# Fitting a helical minibinder to a hemerythrin-like protein

How can a binder cover greasy side chains when charged and polar groups lie right beside them, each costly to pull away from water? That is the problem posed by this hemerythrin-like domain-containing protein from Geomonas, whose mostly helical site mixes leucine, isoleucine and aromatic rings with carboxylates, hydroxyls and arginines.

Target sequence: MSVIEWNDSYAVGLPEIDEHHRHLLSLFDKTYQLFLEKKHRSELEEVIDELINYATYHFAVEERLMAEYRYPQRSAHQQLHASFIDRITTQQLDFYSGRTTLALELVVMLRDWILNHILEADRAFAVQIHACEPAPAEETESNQAVGVVITL

Starting minibinder, 88 residues: DDALRRLLRYVRERLERAARGDFQLDELEEILERLREARGNPVVRPFYRLLRYYIYVVSADGDDEDGERVFKRLLRRMIRNLERFIRA

Here is the predicted structure of the unmutated complex.
């Protein structure tokens, strides 16, 4: 079974988002390799936690850009993010608590969701951006006043 | 762990108030800081990440009615997950 690698066809044409997607696939590949090698449970837990943490950071950046560009489907896209986060949190808690050994189901869910999201929803956003100008004023207040926390 | 259960009860109680529509952003940030300090426990990490994401969503949306509805749905789900661990 082949490892998932970055493919230039995955690029959506937004450099910051493409960098996030590259990193997400790299973290998934690391998770998958640790799973295949039957590494210690704690190593798998750490990498899965890092992957999901980075995914939520990526979601926040993406949603900020969508607000900046007044993307019409931002609410629907945000609901995709929220549904994933809700579902993965439940699975992660079951795995960490020892109620399940379903690391394979978690890994498969992460792979399928990440790829489908990149190839469908994020690409749709990128296509729209090439047709639009960003909103000029609200970006500054939101980014500066609240102080977006990007830490582990 | 008794300290973990006390933390999760504190978080649940405050989030129940927020789900009823009586929240302030700085109150959510205070809860987030308490979760951040306890991230050494693996059970805390998913809750910390989830609340951090919610705060991003709420902070980024100026007047998005759909965003607040998503936020409250996520809070209710988080409360259910917290109760699973408080009882355990």
């Amino acid at each position: 079974m082949s490892v998932i690698e970055w493919n230039d066809s995955y690029a959506v044409g937004l450099p910051e988002i493409d960098e996030h997607h590259r990193h997400l696939l790299s973290l998934f590949d690391k998770t998958y390799q640790l799973f295949l090698e039957k590494k210690h449970r704690s190593e798998l837990e750490e990498v899965i936690d890092e992957l999901i943490n980075y995914a939520t950071y990526h979601f926040a950046v993406e949603e900020r850009l969508m607000a900046e560009y007044r993307y019409p489907q931002r609410s629907a896209h945000q609901q995709l993010h929220a549904s994933f986060i809700d579902r993965i949190t439940t699975q992660q808690l079951d795995f960490y608590s020892g109620r399940t050994t379903l690391a394979l189901e978690l890994v498969v869910m992460l792979r399928d969701w990440i790829l489908n999201h990149i190839l469908e929803a994020d690409r749709a956003f990128a296509v729209q951006i090439h047709a639009c100008e960003p909103a000029p004023a609200e970006e500054t207040e939101s980014n500066q006043a609240v102080g977006v926390v990007i830490t582990l | 762990d008794d300290a973990l259960r006390r933390l999760l009860r504190y978080v649940r109680e405050r989030l129940e108030r927020a789900a009823r529509g009586d929240f302030q952003l700085d109150e959510l940030e205070e809860i987030l800081e308490r979760l951040r300090e306890a991230r050494g426990n693996p059970v805390v990490r998913p809750f910390y990440r989830l609340l951090r994401y919610y705060i991003y969503v709420v902070s980024a949306d100026g007047d998005d009615e759909d965003g607040e509805r998503v936020f409250k749905r996520l809070l209710r789900r988080m409360i259910r997950n917290l109760e699973r661990f408080i009882r355990a």

Every structure and every effect on binding described here is computed, not measured. The binder meets the target through helix 3, helix 4 and the loop between them. All mutations are in the binder, and each variant is built on the best design so far and compared with it.

## Helix 3 and the loop that follows

Does Tyr53Phe give the binder better affinity than the starting design has?

Prediction: No, poorer affinity. Tyr53, on binder helix 3, rests against the target's Phe59, Glu63 and Ile85 and hydrogen-bonds to that glutamate. Phenylalanine keeps the ring but lacks the hydroxyl, and the variant cannot be placed reliably on the target. In these surroundings, the bond probably helps seat the helix. The starting design stays.

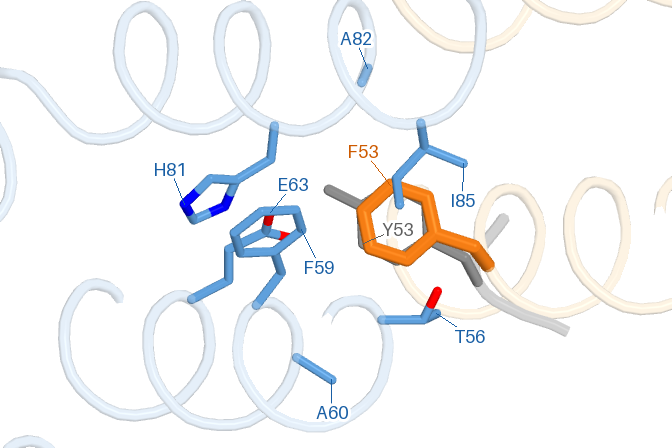
Tyr53Phe near the target's Phe59, Glu63 and Ile85, with the old side chain gray, the new one orange and target residues blue. Here and below, any dashes link polar atoms that lie close in one sampled model; the text follows the consensus of the predictions, so the two can differ.

In which direction does Asp64Leu push binding?

Prediction: Nowhere; it stays about level. The binder's loop residue Asp64 forms a salt bridge with the target's Arg74, whereas leucine finds no lasting partner. The bridge seems dispensable, perhaps because the binder's Asp61 pairs with the same arginine. A mutation that merely ties is not carried forward.

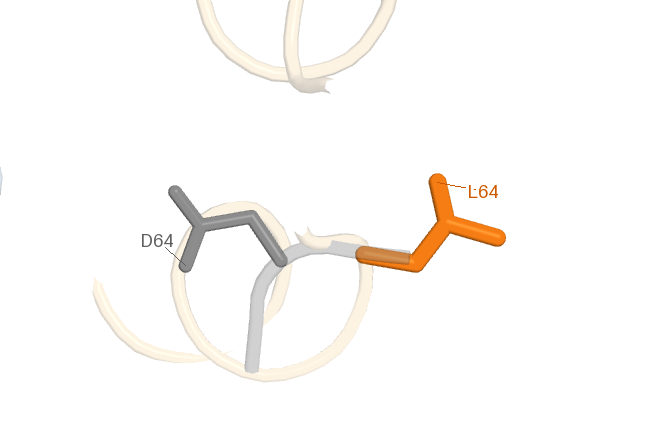
Asp64Leu, with the old binder laid onto the new pose and no target residue near enough to draw.

Would Arg52Asn+Tyr56Leu+Val57Phe hurt the binder's grip?

Prediction: Yes, it would weaken binding greatly. On binder helix 3, Arg52 hydrogen-bonds to the target's Asn53 and Thr151 backbone, Tyr56 lies against the target's Ala60, Val148 and Ile150, and Val57 meets the target's Gln78. With all three replaced, no credible complex emerges, and we cannot single out one culprit.

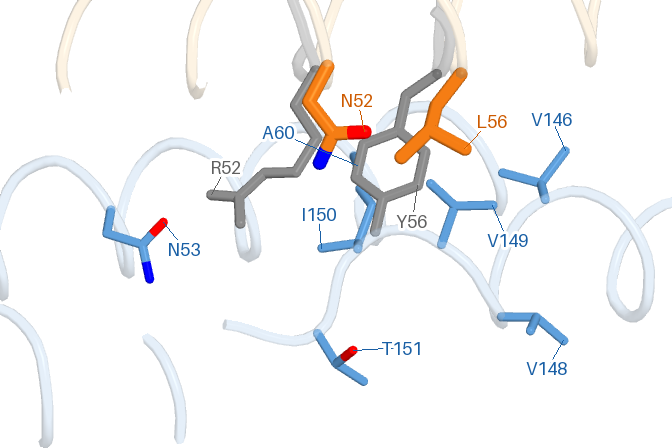
Arg52Asn and Tyr56Leu beside the target's Asn53, Ala60, Val148, Ile150 and Thr151.

Is Arg52Ile better, worse or the same for binding?

Prediction: Worse. Isoleucine's side chain cannot make arginine's hydrogen bonds to the target's Asn53 and Thr151, and the binder's placement becomes uncertain. This position appears to suit a long hydrogen-bond donor.

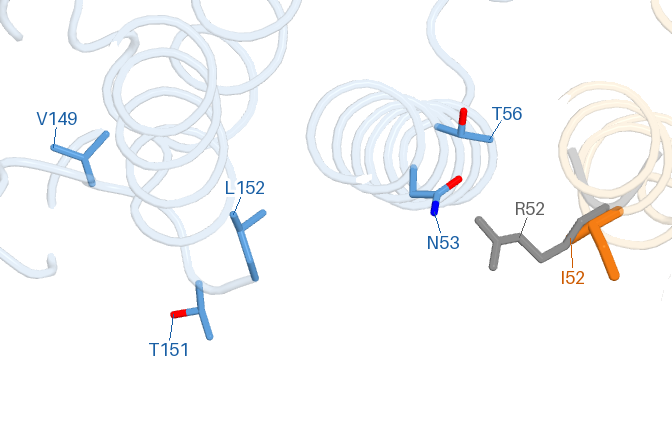
Arg52Ile beside the target's Asn53, Thr56 and Thr151.

## Around the rim of the interface

Is the Phe85Tyr variant a weaker or stronger partner?

Prediction: Apparently neither. Phe85, near the end of binder helix 4, sits against the target's Leu93 and Ser97, which the more polar tyrosine only grazes. Meanwhile the binder's Arg45 gains a salt bridge to the target's Asp49, possibly offsetting the looser fit.

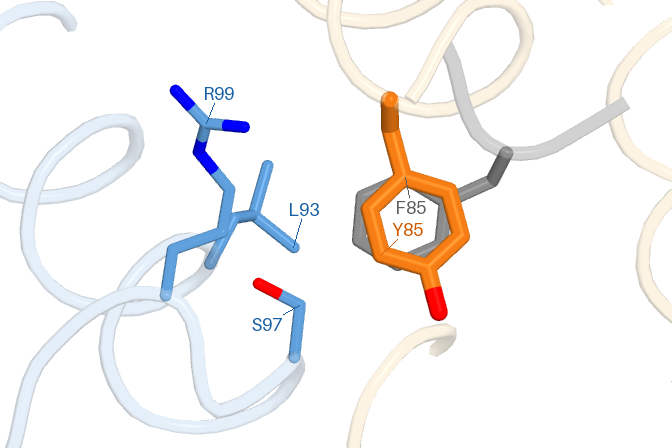
Phe85Tyr near the target's Leu93, Ser97 and Arg99.

Is the design a worse binder after Tyr56Leu alone?

Prediction: No, it binds about the same. Leucine keeps contact with the target's Ala60 and Ile150 but gives up Val148, and the binder's Arg45 again gains its salt bridge. A smaller hydrophobic group seems adequate, so this mutation cannot by itself explain the triple variant's large loss.

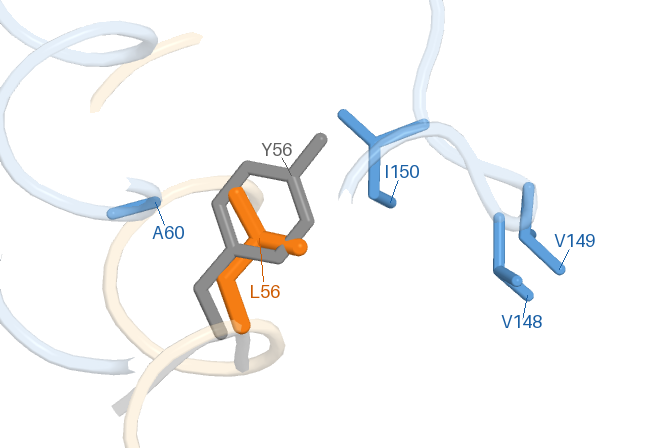
Tyr56Leu beside the target's Ala60, Val148 and Ile150.

Does Arg45Gln+Asp61Glu+Asp64Pro improve affinity over the best design so far?

Prediction: No, affinity is poorer. The binder's Arg45 touches the target's Asp49, and both loop aspartates pair with the target's Arg74. The variant has no dependable binding position. Lost charges, a longer acid or proline's constraint on the loop could each contribute.

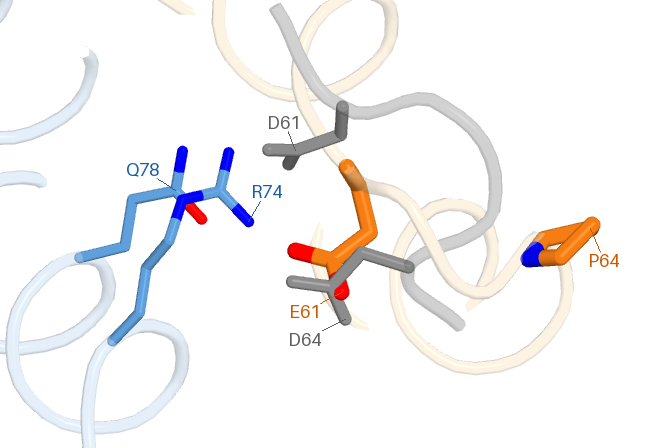
Asp61Glu and Asp64Pro near the target's Arg74 and Gln78.

Which way does Asp66Glu move binding?

Prediction: It more or less stays put. Asp66, on binder helix 4, leans on the target's Ser75, while the longer glutamate keeps the charge but hardly meets that serine. The binder's Arg52 also loses its bond to the target's Thr151 backbone, so neither contact looks essential.

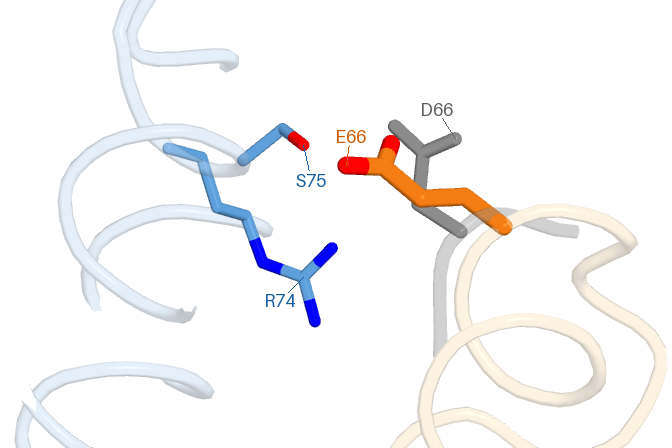
Asp66Glu near the target's Arg74 and Ser75, with the old binder laid onto the new pose.

Would Tyr48His loosen the binder's hold?

Prediction: No, binding should hold steady. Neither ring at this helix 3 position makes lasting contact with the target. Elsewhere, the binder's Tyr53 gains contact with the target's Thr56, and the binder's Arg52 loses its bond to the target's Asn53, with little net effect.

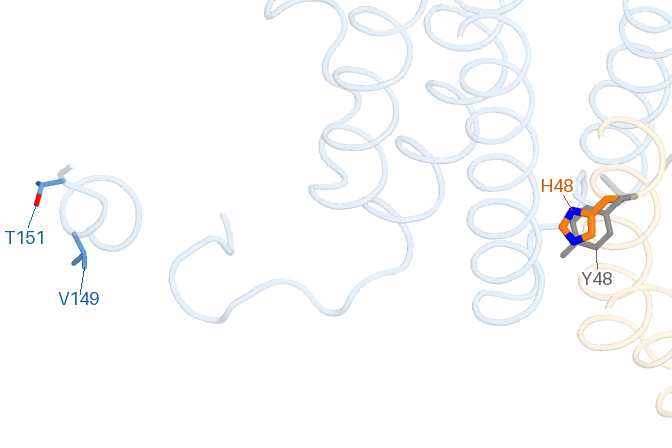
Tyr48His with the target's Val149 and Thr151.

Can you tell whether Arg39Trp binds better, worse or the same?

Prediction: About the same. In this binder loop, neither arginine nor tryptophan engages the target steadily, and a big ring presumably earns little with nothing to cover. The binder's Arg49 shifts, losing the target's Ile52, Thr56 and Gln92 while settling against its Asp49.

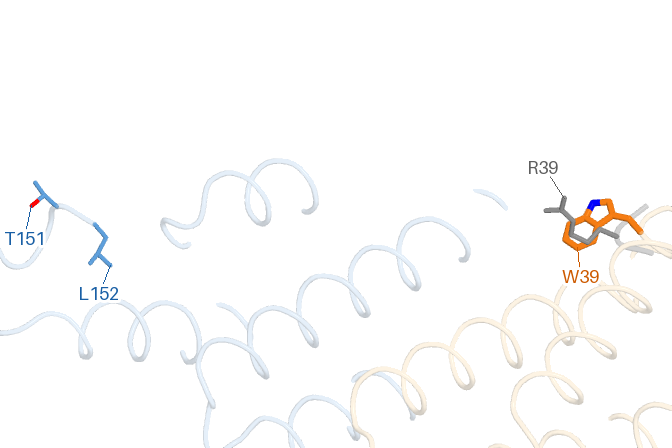
Arg39Trp with the target's Thr151 and Leu152.

## Aromatic and charged positions across the binding face

Does Tyr48Val+Tyr53Phe+Tyr56Met make a weaker or stronger partner?

Prediction: Weaker, it appears. Of these helix 3 tyrosines, Tyr48 has no regular partner, Tyr53 bonds to the target's Glu63, and Tyr56 covers the target's Ala60, Val148 and Ile150. Without them the complex is poorly defined. That echoes Tyr53Phe alone, although the other mutations may contribute.

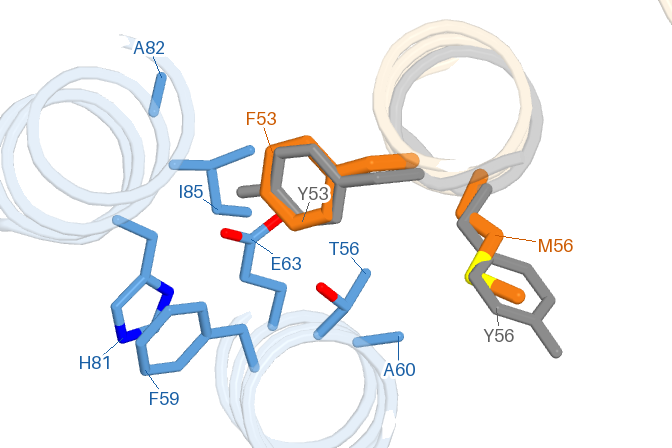
Tyr53Phe and Tyr56Met near the target's Phe59, Ala60, Glu63 and Ile85.

Is the binder worse after Asp61Ser+Asp64Glu+Phe85Tyr?

Prediction: No, it binds about the same. Both loop salt bridges to the target's Arg74 disappear: serine only brushes the target's Arg74 and Gln78, and glutamate holds on to nothing. The binder's Tyr85 skims the target's Ser97 and Arg99. Those bridges seem worth little, as is common for ion pairs that compete with water.

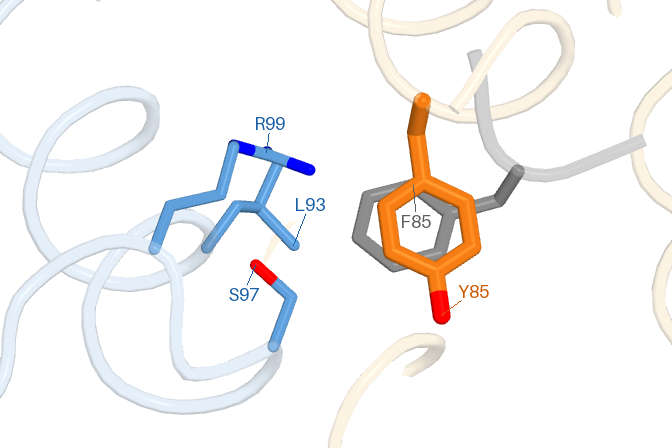
Phe85Tyr beside the target's Leu93, Ser97 and Arg99.

Does Glu29Leu+Arg45Tyr+Arg49Gln give better affinity?

Prediction: No, far poorer affinity. Glu29, on binder helix 2, has no steady target contact, and the binder's Arg45 touches the target's Asp49. The binder's Arg49 does much more, pairing with the target's Asp49, lying along its Ile52, Asn53 and Thr56, and hydrogen-bonding to its Thr89 and Gln92. The variant finds no convincing fit. Shorter, neutral glutamine is the natural suspect, but it is not tested alone.

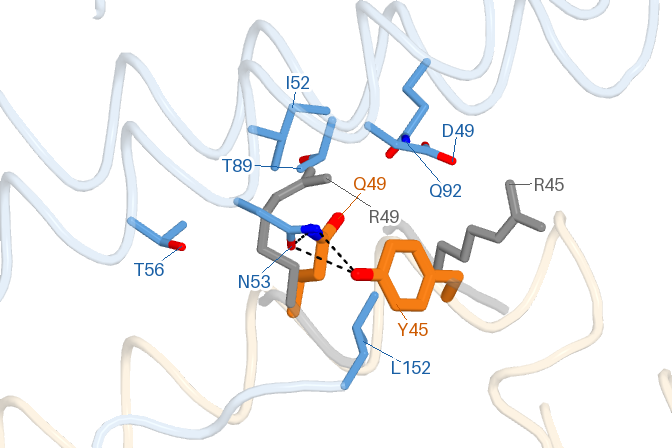
Arg45Tyr and Arg49Gln near the target's Asp49, Ile52, Asn53, Thr89 and Gln92.

In which direction does Glu29Arg+Arg45His+Phe47Met push binding?

Prediction: Steeply downward. Besides reversing a charge on helix 2, this replaces the binder's arginine beside the target's Asp49 and its ring on the target's Leu93. No trustworthy arrangement results. Lost charge attraction, poorer packing or a disturbed binder fold are all possible reasons. The starting design remains the best design so far.

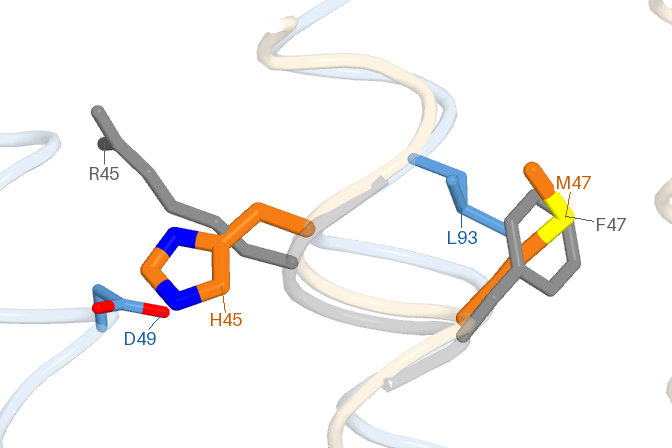
Arg45His and Phe47Met with the target's Asp49 and Leu93.

## Helix 4 and the loop before helix 3

Would Asn81His hurt the binder's grip?

Prediction: No, it would improve it. Asn81, on binder helix 4, touches only the target's Leu93. Histidine hydrogen-bonds to the target's Asp86 and lies against its Thr89 and Thr90. A flat ring with polar nitrogens plausibly suits this patch by covering surface and bonding at once. The gain comes despite lost contacts from the binder's Arg52 to the target's Thr151 and from the binder's Arg77 to the target's Asp86. We carry Asn81His forward.

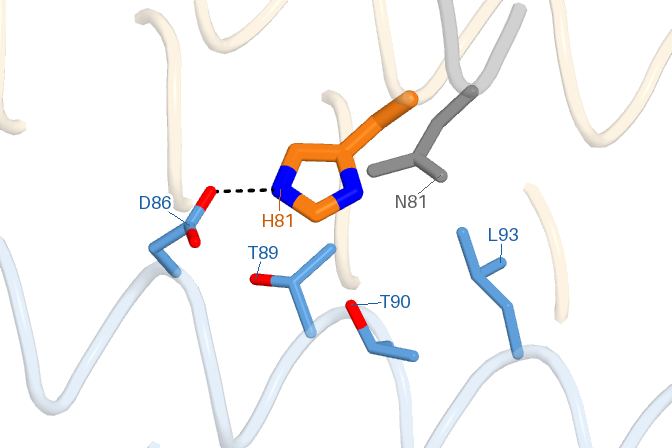
Asn81His among the target's Asp86, Thr89, Thr90 and Leu93.

Is Arg39Lys better, worse or the same, compared with this new best design?

Prediction: Much the same. Lysine preserves the loop's positive charge and, like arginine, has no stable target partner. The binder's Arg49 loses contact with the target's Asn53 at no evident cost. Arginine stays.

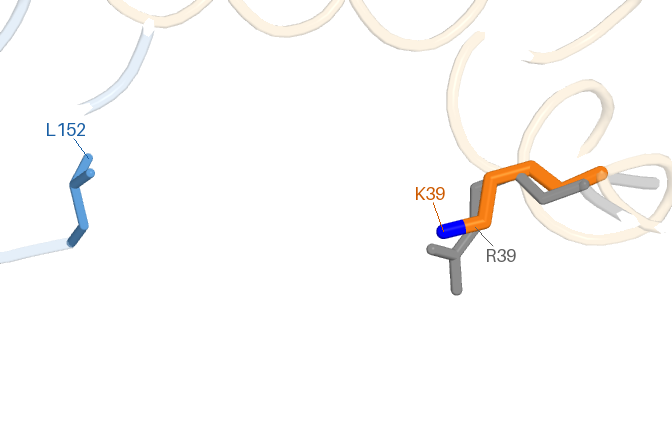
Arg39Lys with the target's Leu152.

## Along helix 3 and into the following loop

Is the Val57Thr variant a weaker or stronger partner?

Prediction: Stronger, it appears. The binder's Val57 rests on the target's Gln78. Threonine, similar in shape but bearing a hydroxyl, only lightly meets the target's Glu63 and Gln78. It may suit these polar neighbors better, though such faint contacts hardly explain the gain. Nearby, the binder's Arg52 gains a hydrogen bond to the target's Thr56, and the binder's Tyr53 and Tyr56 settle onto the target's Phe59 and Ile150, respectively, while Tyr56 loses a bond to the target's Ala60 backbone. Val57Thr is kept alongside Asn81His.

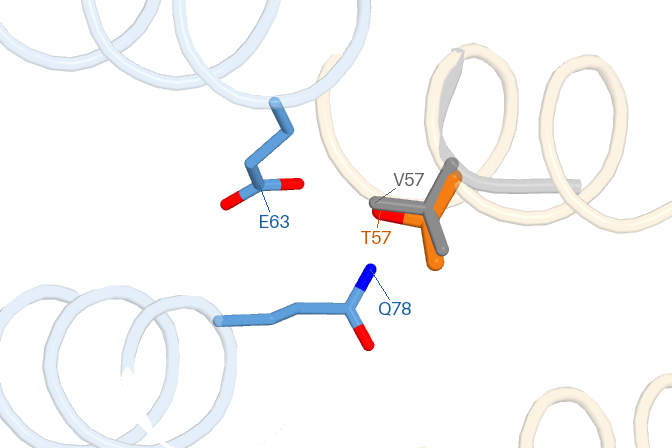
Val57Thr near the target's Glu63 and Gln78.

Is the binder worse after Ser59Glu than the best design so far?

Prediction: Yes, it binds worse. Ser59, late in binder helix 3, sits against the target's Val148, a contact that glutamate does not keep. The binder's Tyr56 also loses the target's Ile150 and a bond to its Thr151 backbone. A larger, charged group probably fits badly beside this hydrophobic stretch, and serine stays.

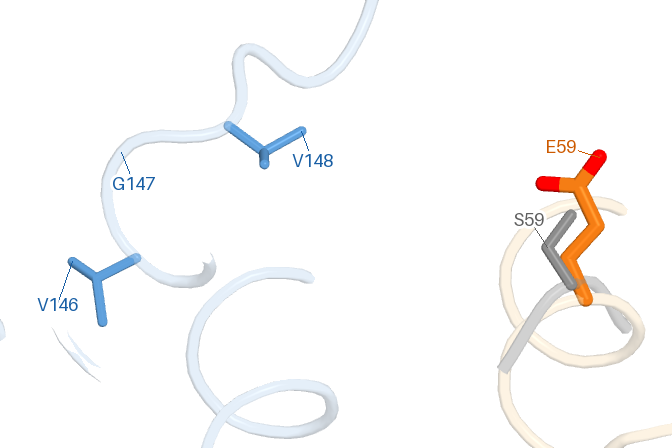
Ser59Glu beside the target's Val146, Gly147 and Val148.

Does Pro46Val+Tyr53Phe+Asp64Leu give better affinity than the best design so far has?

Prediction: Yes, better affinity. Valine covers the target's Gln92, Leu93 and Tyr96, as proline does. Leucine grazes the target's Arg74, replacing an aspartate that by now has no steady partner. Phenylalanine stays against the target's Phe59, Glu63 and Ile85 and trades its Ala82 for Thr56, but cannot hydrogen-bond to the glutamate. The binder's Thr57 now makes that bond instead, which may be why Tyr53Phe is acceptable here yet harmful when position 57 is valine. The credit cannot be divided among the three mutations, and all are kept.

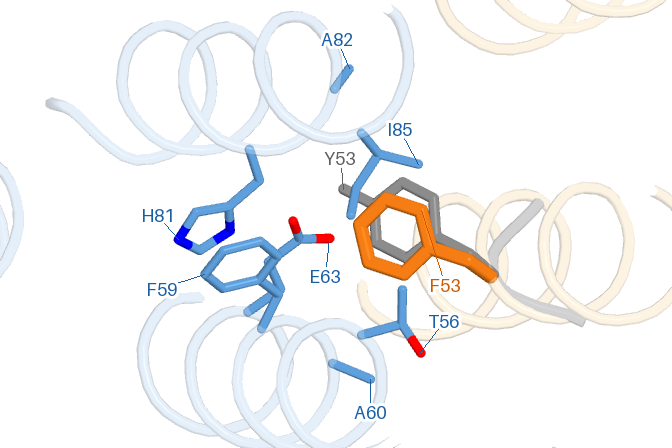
Tyr53Phe among the target's Thr56, Phe59, Glu63 and Ile85.

## The whole interface

The best design overall is Pro46Val+Tyr53Phe+Val57Thr+Asp64Leu+Asn81His. It is predicted to bind far better than the starting design, with a confidently modelled interface.

Final sequence: DDALRRLLRYVRERLERAARGDFQLDELEEILERLREARGNPVVRVFYRLLRFYIYTVSADGDLEDGERVFKRLLRRMIRHLERFIRA

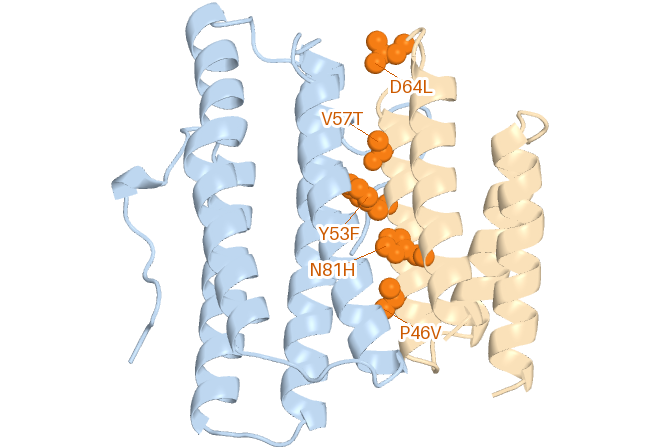
The final complex, with the target pale blue, the binder pale orange and side chains that differ from the start as orange spheres.

So what does this target want? The predictions favor hydrophobic packing with a polar partner for the acids alongside it. The clearest gains, each from a single mutation, are histidine at binder position 81, facing the target's Asp86, and threonine at 57, near the target's Glu63. Binder position 53 carries an aromatic ring against the target's Phe59 and Ile85, and appears able to spare its hydroxyl when another group serves that glutamate.

The favored designs keep the binder's Arg45 and Arg49 by the target's Asp49, and the binder's Arg52 by the target's Asn53, although only Arg52 is tested alone. Nonpolar side chains at binder positions 46, 47 and 85 surround the target's Leu93, while position 56 accepts tyrosine or leucine against the target's Ala60 and Ile150.

The predictions argue against replacing those arginines, leaving the target's Glu63 without a hydrogen-bond donor, or putting glutamate in place of the binder's small Ser59. They show little to gain from the mutations tried at binder positions 39, 48 and 66, and little need for the loop's salt bridges to the target's Arg74.